# Substitutions in a minibinder against a Lasiodiplodia lipocalin-like protein

The surface covered by the binder comprised several β-strands, their adjoining loops and the N-terminus of a lipocalin-like domain-containing protein from Lasiodiplodia. The binder was a largely helical chain of 82 residues. All structures and effects described here were computed by structure prediction, and no binding was measured.

Target sequence: MHPENALSLLVGTWSLLNISSTQNGVPNLDPGLGPHPTGLVHYHPDGYMAAVLASTTPQDRPKNLTWQDRAPRADADWARVGEHSIAYTGPYRLNASVPVVATERGVEGQVVHGPLDVATLPSFMGTYQPRDFELVFCGGNRTGGEGTLLQLHSDLGKGTKMSLWWEKV

Starting binder sequence: RRRRRANLTPEELEALANKRKEDMKEIERMVDAGASEREVAEEVKDIFPGLPEGIDVLIEYFMEENPDEADLWASILRLARS

Computed backbone of the complex, before any changes:
């Protein structure tokens, strides 16, 4: 497949459906995002992406915290918010070293996010995030639905790997 | 109308994605059984109603897997996109 055609298939807004996580190959609950995170990833035609993800676990989302709450008694709530949400932006491109391939389920390849230029986690600034992707064209009258799914795979280092499913908005 | 699959587990989403493979097997069976290009094109359209990108990717998969049948798949694509 021509890379420009594959890149155009990624363009749009994707809503997070779920995650799965492993630690050294063993399934685990991601301590940051929890079992049922919410999120969006957006791939803009001008070559920029944005991602925002957060836990939906109520203990991770102190509803009474306001932007103006800066007294020390709020520190634990800010830590909860900071530990259980993440957002970042940067350019994106396909990795030319990983072929874009049509498969029985759709299209596979690798997208690279970065260098990241806005990030809530400062250690992400200036870094690159390779993501193995699969675009799945779910359709047909037989399944009762149509649409495009996206699966992104990340290797966060230290034995942590994540897989995220997304649905196009 | 939006379609949201937020209640599906990762395993259920994987299983949904794998149903695409059954559609691909049906297309293979139709071609192997001598179905006409128009009959195959109509089946492909039924798989991806209103999703021309899915049609393009399906046809590219079959062209890559069957390079000696490239003219057949090009004709099927033209019929499915008409």
């Amino acid at each position: 497949m021509h890379p420009e055609n594959a890149l155009s298939l990624l363009v749009g807004t994707w809503s997070l459906l779920n995650i799965s996580s492993t630690q050294n190959g063993v399934p685990n609950l991601d301590p940051g995002l929890g079992p049922h995170p919410t999120g969006l990833v957006h791939y803009h035609p001008d070559g920029y992406m944005a991602a925002v993800l957060a836990s939906t676990t109520p203990q991770d989302r102190p509803k009474n915290l306001t932007w103006q709450d800066r007294a020390p008694r709020a520190d634990a709530d800010w830590a909860r918010v900071g530990e259980h949400s993440i957002a970042y932006t940067g350019p994106y491109r396909l990795n030319a070293s990983v072929p874009v391939v049509a498969t029985e389920r759709g299209v596979e390849g690798q997208v690279v996010h970065g260098p990241l230029d806005v990030a809530t986690l400062p250690s992400f600034m200036g870094t690159y995030q390779p993501r193995d992707f699969e675009l799945v064209f779910c359709g047909g009258n037989r399944t009762g639905g149509e649409g495009t799914l996206l699966q992104l795979h990340s290797d966060l280092g230290k034995g942590t790997k994540m897989s995220l499913w997304w649905e196009k908005v | 109308r939006r379609r949201r699959r937020a209640n599906l587990t990762p395993e259920e989403l994987e299983a949904l994605a794998n149903k695409r493979k059954e559609d691909m097997k049906e297309i293979e069976r139709m071609v192997d059984a001598g179905a006409s290009e128009r009959e195959v094109a109509e089946e492909v359209k039924d798989i991806f109603p209103g999703l021309p990108e899915g049609i393009d990717v399906l046809i590219e998969y079959f062209m890559e897997e069957n390079p000696d049948e490239a003219d057949l798949w090009a004709s099927i694509l033209r019929l499915a996109r008409s």

Each design was made from, and compared with, the working design, meaning the best so far and initially the starting sequence. Residues belong to the binder unless labelled as the target's.

## 1. E14M+G54S

E14 in helix 1 formed a salt bridge with target R105, while G54 in helix 3 grazed target F137. The design was predicted to bind much more weakly and was discarded. M14 lay against target W165 and S54 against target F137, but the D23 salt bridge to target R142 disappeared. The new packing probably could not replace the lost charge pairs.

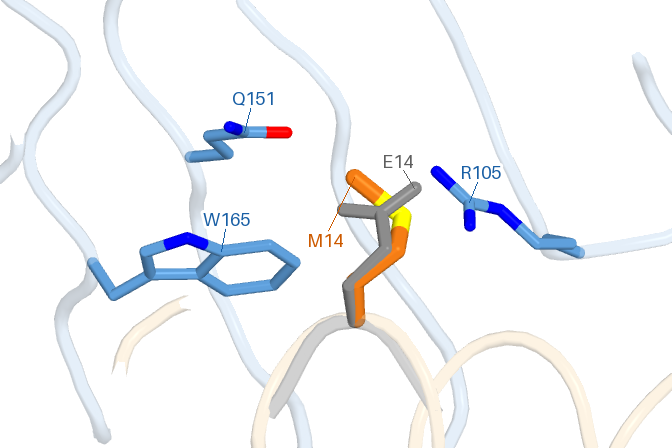
E14M near target R105, Q151 and W165, with the old side chain gray, the new one orange and target residues blue. Throughout, dashed lines are the polar contacts of just the one model drawn; the discussion ignores those that don't recur across predictions.

## 2. R5L+A17Y

R5 in the N-terminal loop rested on target L17, and A17 in helix 1 on target R105 and V136. Predicted binding was far weaker, and the binder could not be placed reliably. Tyrosine may have been too large for the space alanine occupied.

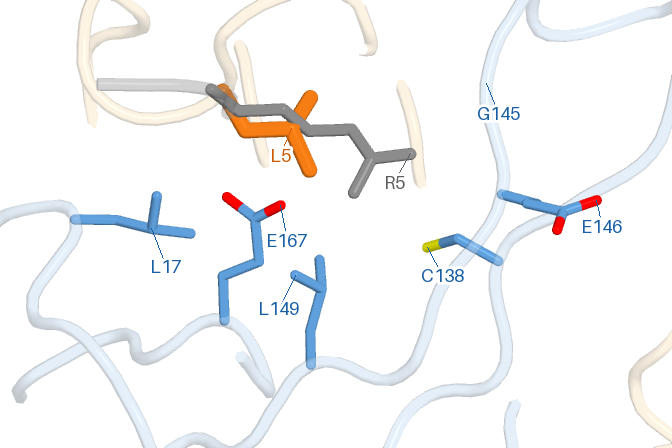
R5L with target L17, C138, L149 and E167.

## 3. A17Q+R20T+E26R+Y61S

In helix 1, A17 and R20 contacted target R105, and E26 brushed target R142. Y61 in helix 3 covered target A102, T103 and E104. This combination was predicted to bind much more weakly, without a well-defined complex. Crowding at position 17 and loss of the aromatic ring were both plausible causes.

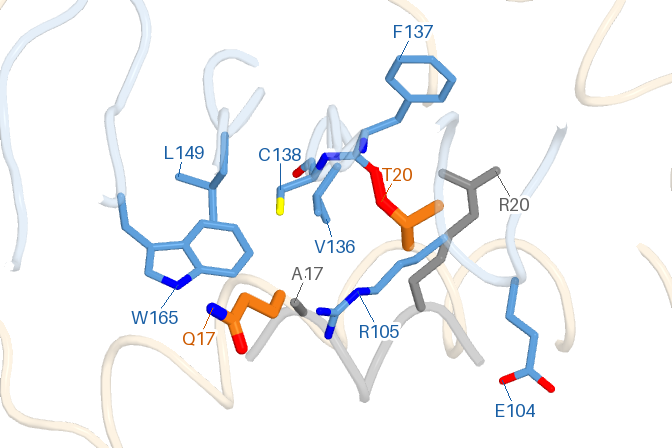
R20T and A17Q with target E104, R105, V136 and F137.

## 4. E14M+K25N

E14 paired with target R105, whereas K25, further along helix 1, had no consistent partner. The model predicted far weaker binding and left the binder's position uncertain. E14M was shared with design 1, which cast suspicion on the missing carboxylate, although neither design isolated it.

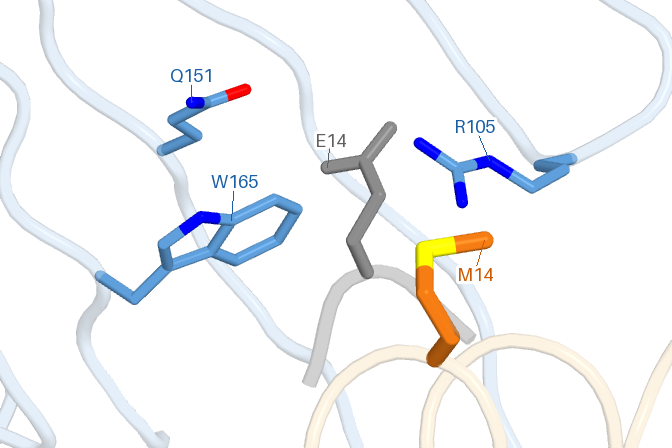
E14M beside target R105, Q151 and W165.

## 5. A6S+E14L

A6 in the N-terminal loop lightly touched target L17, and E14 supplied the salt bridge to target R105. Binding was predicted to be much weaker, with no dependable arrangement of the chains. Leucine, like methionine, cannot balance an arginine's charge, so the result again suggested a need for an acid here.

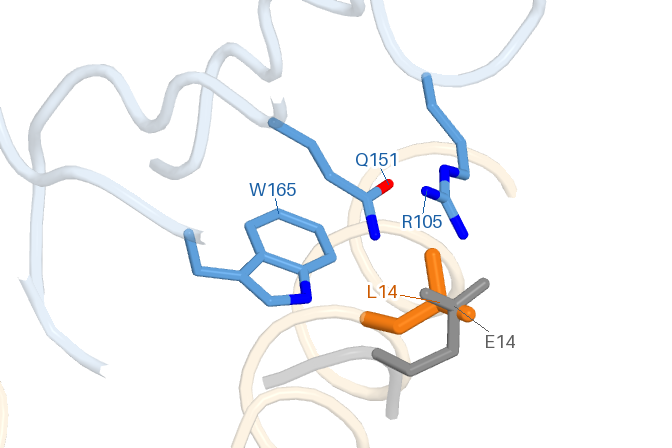
E14L laid onto the working design's pose, with target R105, Q151 and W165.

## 6. F48L+Y61N

F48 in helix 2 lay against target F137, and Y61 spanned target A102 to E104. Together the substitutions gave far weaker predicted binding and no trustworthy interface. Both removed aromatic rings, whose broad faces probably helped seat these helices.

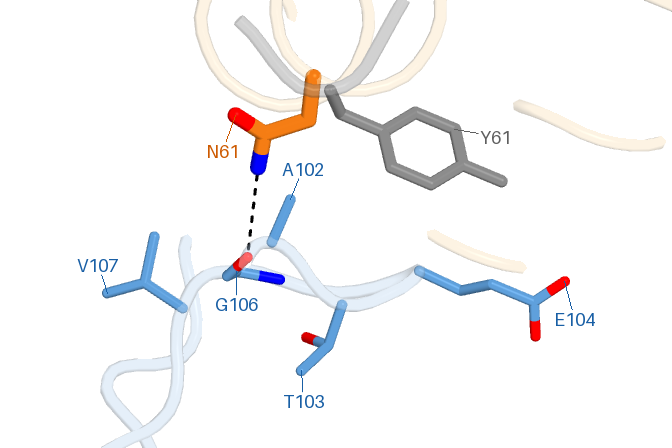
Y61N with target A102, T103 and E104.

## 7. R4Y+R20Y+K21R+P49Y

R4 near the N-terminus had no persistent contact. R20 touched target R105, K21 touched target E104 and R105, and P49, in the loop after helix 2, met target G140. The variant was predicted to bind much more weakly. Its placement was unresolved, so crowding of the target's loops by the tyrosines remained a conjecture.

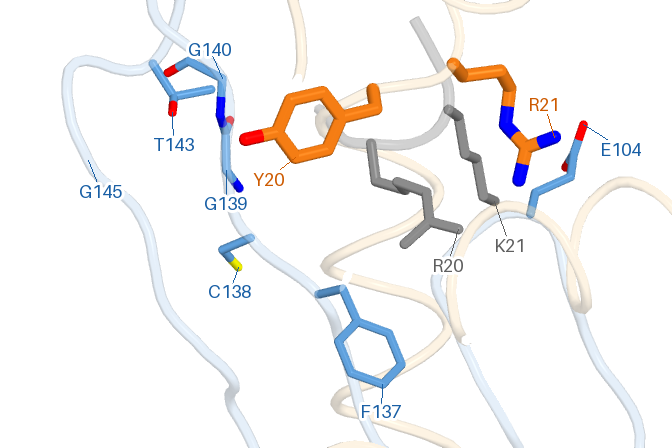
R20Y and K21R laid onto the working design's pose, with target E104, F137 and C138.

## 8. L16I+A33S

L16 in helix 1 contacted target C138, while A33 in the same helix had no regular partner. Predicted binding was essentially unchanged, and the starting sequence remained the working design. I16 only skimmed target C138 and T143, and P10 lost contact with target S20. A hydrophobic side chain of equal size appeared to be tolerated at position 16.

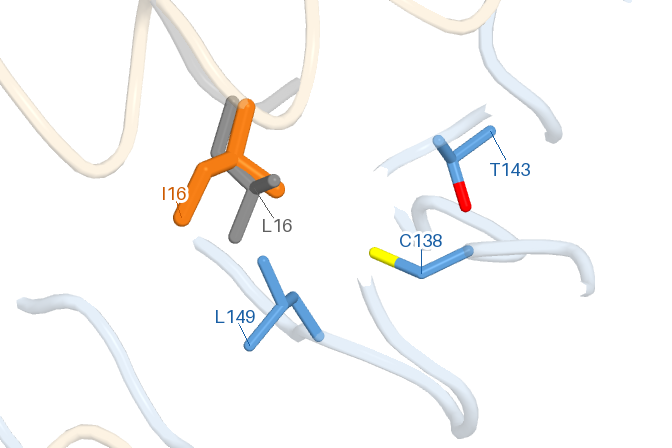
L16I with target C138, T143 and L149.

## 9. R3N+R4H+E43W+E60K

R3 grazed target E167, and R4 lacked a stable contact. E43 in helix 2 formed a salt bridge with target R142, while E60 in helix 3 touched target A102 and hydrogen-bonded to the backbone of target M1. Much weaker binding was predicted.

Neither N3 nor H4 engaged the target steadily, and K60 just reached target N5. W43 lay against target R142, which lost its salt bridges from both positions 43 and 23. Removing acids near this arginine and the target's N-terminus probably contributed.

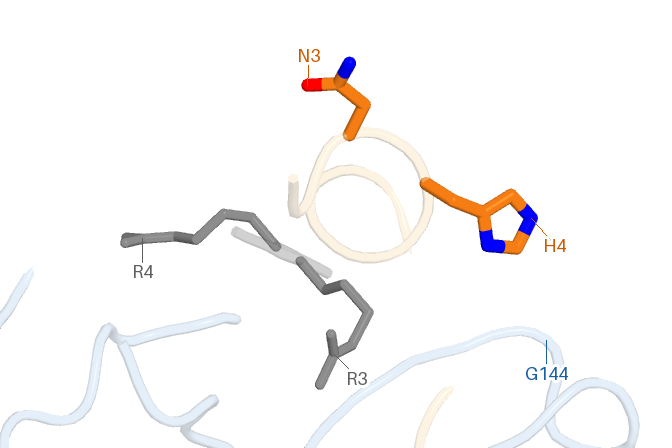
R3N and R4H near target G144, with the previous binder laid onto the new pose.

## 10. P10A+N18Q+D23E+I47F

In helix 1, P10 rested on target N18 and S20, binder N18 hydrogen-bonded to target R105, and D23 paired with target R142. I47 in helix 2 shared a backbone hydrogen bond with target G140. The design was predicted to bind more weakly and was set aside.

A10 and Q18 kept only marginal contacts. E23 touched target R142 without a salt bridge, and F47 touched it too while retaining the backbone bond. New salt bridges from K21 to target E104 and from E26 to target R142 apparently did not compensate. The longer side chains at 18 and 23 may have misplaced their polar groups.

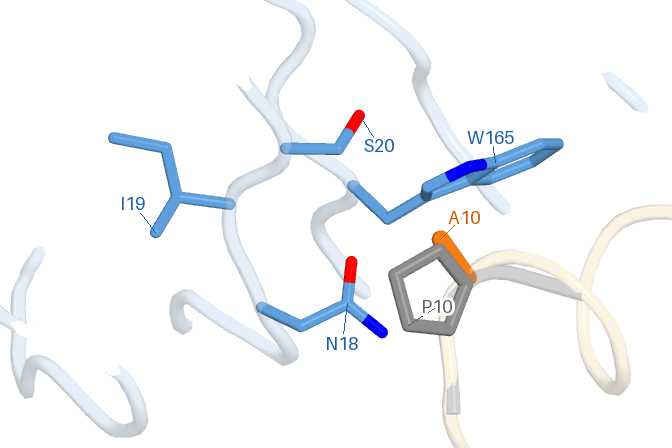
P10A with target N18, S20 and W165.

## 11. L8Y+A17W+R20Y+V57D

The backbone of L8, before helix 1, hydrogen-bonded to target N18. A17 and R20 adjoined target R105, and V57 in helix 3 sat against target G106, V107 and F137. The prediction was for far weaker binding, with no credible docking. Tryptophan in place of a small residue, or a charge on a nonpolar patch, could each have been responsible.

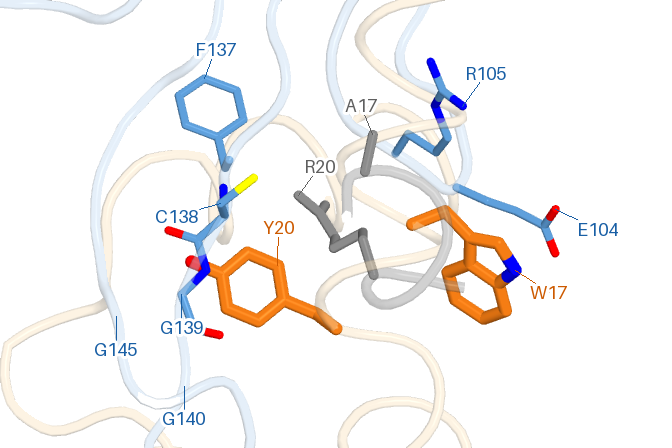
R20Y and A17W laid onto the working design's pose, with target E104, R105, F137 and C138.

## 12. R5F+L13N

R5 contacted target L17, and L13 in helix 1 contacted target L17 and W165. This pair was predicted to bind more tightly, and the variant became the working design.

F5 settled among target L17, C138, G145 to G147, L149 and E167, with a backbone hydrogen bond to the last. N13 stayed against target W165 and hydrogen-bonded to target N18. Elsewhere, E60 lost its hydrogen bond to target M1. The ring probably filled a partly hydrophobic site better than arginine had, but its effect could not be separated from that of N13.

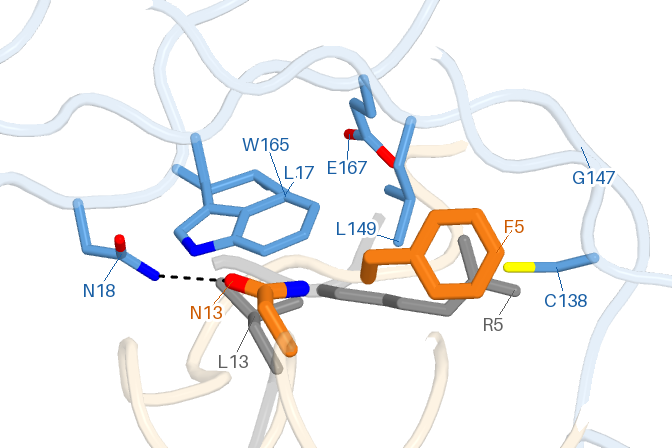
R5F and L13N with target L17, N18, C138, L149, W165 and E167.

## 13. N13K+E14Q+R20Q+E60R

N13 engaged target N18 and W165, E14 and R20 met target R105, and E60 lay on target M1 and A102. Replacing them was predicted to weaken binding greatly, and no reliable complex emerged. Glutamine kept the shape of E14 but not its charge, consistent with the earlier substitutions there, although the new positive charges may also have mattered.

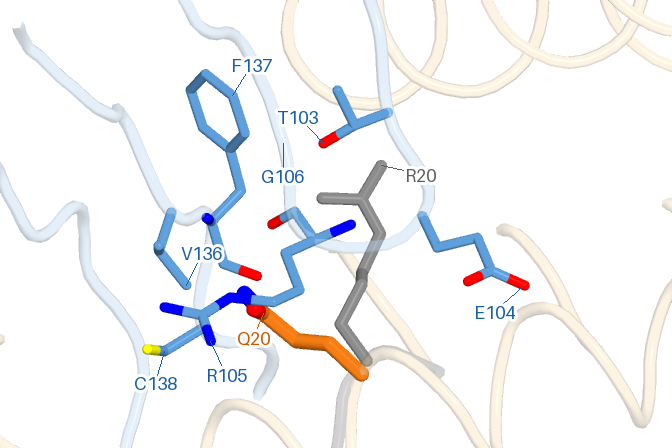
R20Q laid onto the working design's pose, with target E104, R105, V136 and F137.

## 14. R1S+L16V

In the working design, the terminal R1 touched target V169 and L16 touched target T143. The variant was expected to bind much more weakly, and its orientation was indeterminate. Valine may have been too short where isoleucine had sufficed, but these modest contacts did not explain so large an effect.

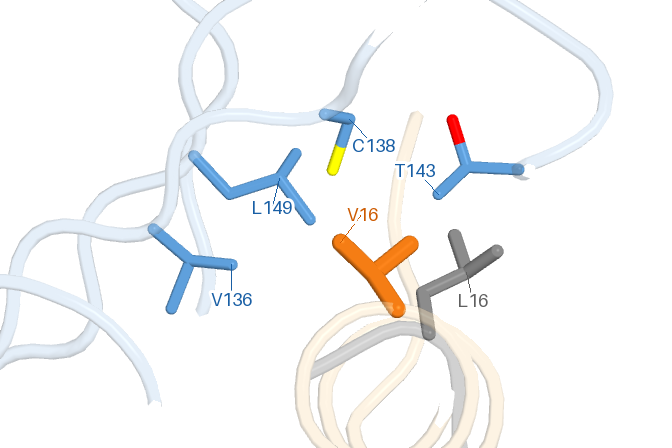
L16V laid onto the working design's pose, with target V136, C138, T143 and L149.

## 15. L8N+P10A+P49G+L51N

L8 bonded through its backbone to target N18, which P10 also touched. In the loop after helix 2, P49 now met target G139, while L51 contacted target F137 and G147 and made a backbone hydrogen bond to target E146. Tighter binding was predicted, and all four substitutions entered the working design.

N8 preserved its backbone bond, and A10 made only glancing contacts. G49 formed a backbone hydrogen bond with target G139. N51 remained on target F137 while hydrogen-bonding to target T148 and the backbone of target C138 and G147. A flexible glycine and a polar amide probably matched this stretch of target backbone better, since proline has no backbone NH and the leucine side chain cannot hydrogen-bond.

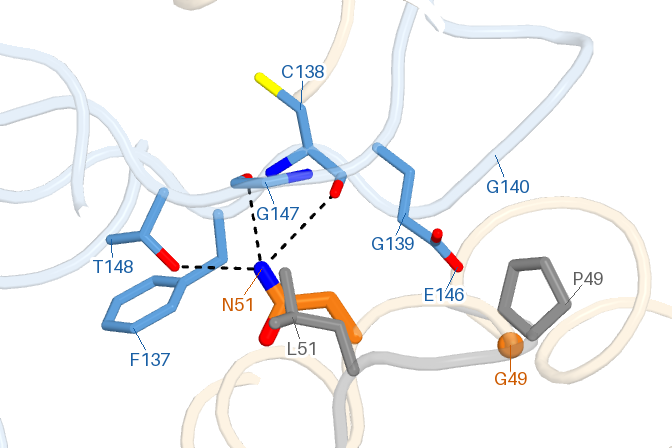
L51N and P49G with target F137, C138, G139, G147 and T148.

## 16. T9S+M24A

T9, just before helix 1, brushed target N18, and M24 within the helix rested on target E104. The design was predicted to bind more tightly, so both substitutions were carried forward.

S9 and A24 kept the same partners. Elsewhere, L16 gained contact with target T143 and F48 with target F137, while G49 bonded to the backbone of target G140 and G50 lost its bond to target G139. Smaller side chains may have let the binder settle differently, though the local contacts offered no clear explanation.

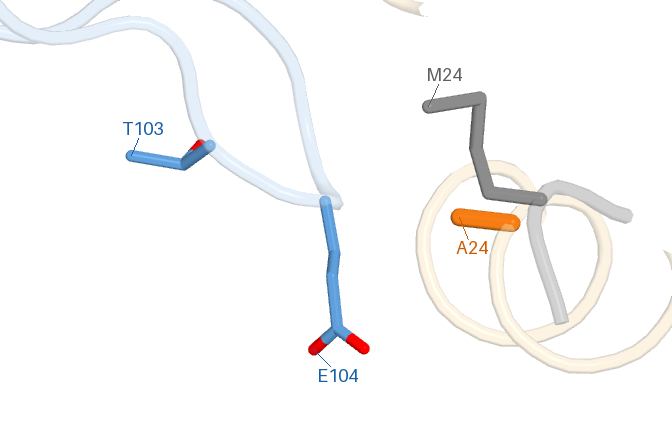
M24A with target T103 and E104.

## 17. D46N+F48A

D46 in helix 2 hydrogen-bonded to target N141 and formed a salt bridge with target R142, while F48 abutted target F137. Predicted binding weakened, and the working design was retained. N46 scarcely reached target R142, A48 only grazed target G139, and the G49 bond to target G140 was lost. Removing both charge and ring probably loosened the hold on this target loop.

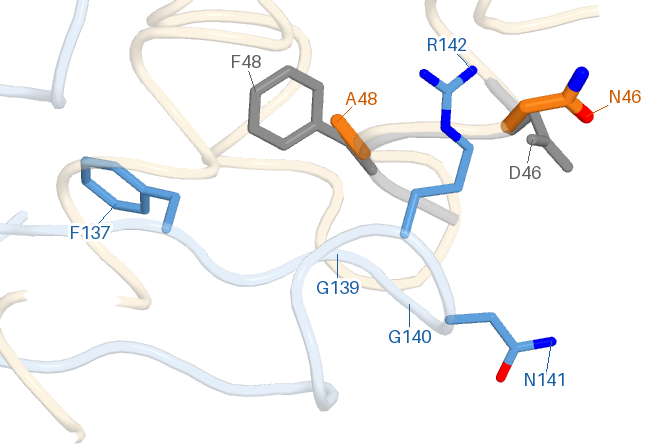
D46N and F48A with target F137, G139, N141 and R142.

## 18. F5L+F48R+E60F+E64D

F5 occupied the site around target L17 and L149, and F48 contacted target F137. In helix 3, E60 lay on target M1 and A102, and E64 hydrogen-bonded to the backbone of target M1. The variant was predicted to bind far more weakly and was not adopted. No convincing complex was modelled, but loss of the rings at 5 and 48 was a plausible cause.

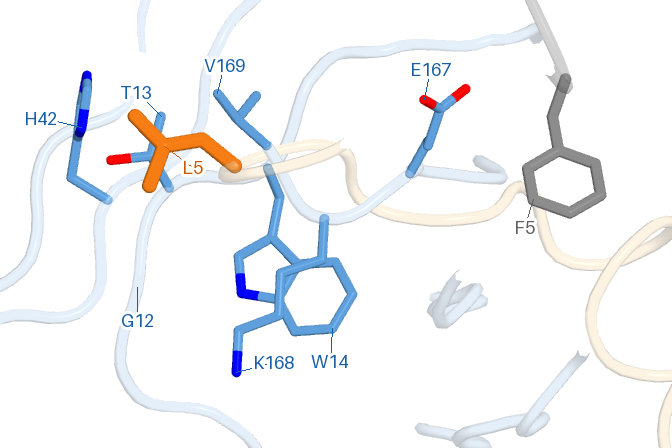
F5L laid onto the working design's pose, with target W14, H42, E167 and V169.

## The resulting binder

Design 16 was the best overall and was predicted, with a confidently modelled interface, to bind far more tightly than the starting sequence. It carried R5F+L8N+T9S+P10A+L13N+M24A+P49G+L51N.

Final binder sequence: RRRRFANNSAEENEALANKRKEDAKEIERMVDAGASEREVAEEVKDIFGGNPEGIDVLIEYFMEENPDEADLWASILRLARS

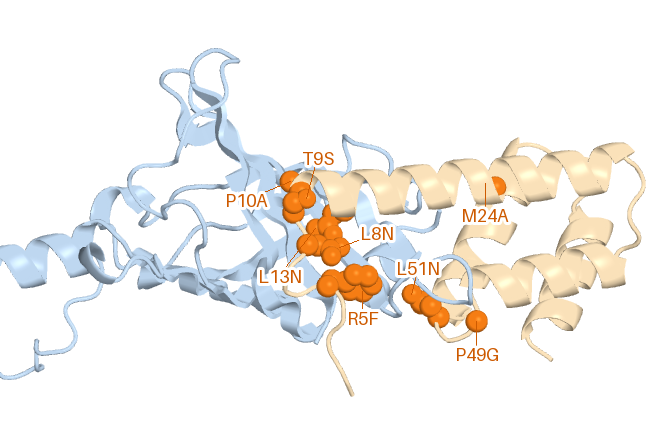
The final complex, with the target pale blue, the binder pale orange and side chains that differ from the start as orange spheres.

## What the predictions favored

Because substitutions always came in groups, preferences at single positions were inferred. The predictions favored acids facing the target's arginines: E14 for target R105, and D23, E43 and D46 around target R142. They also favored keeping E60 and E64 near the target's N-terminus. Nonpolar packing relied on F5 near target L17 and L149, F48 and V57 on target F137, Y61 across target A102 to E104, and a leucine-sized side chain at position 16.

Compact or polar residues suited other sites, with glycine at 49 and asparagine at 51 along the target's loop backbone, asparagine at 13, and alanine at 17 and 24. The predictions argued against combinations that neutralized the interface acids, enlarged A17, replaced R20, put a charge at 57, or removed the aromatic rings at 5, 48 and 61.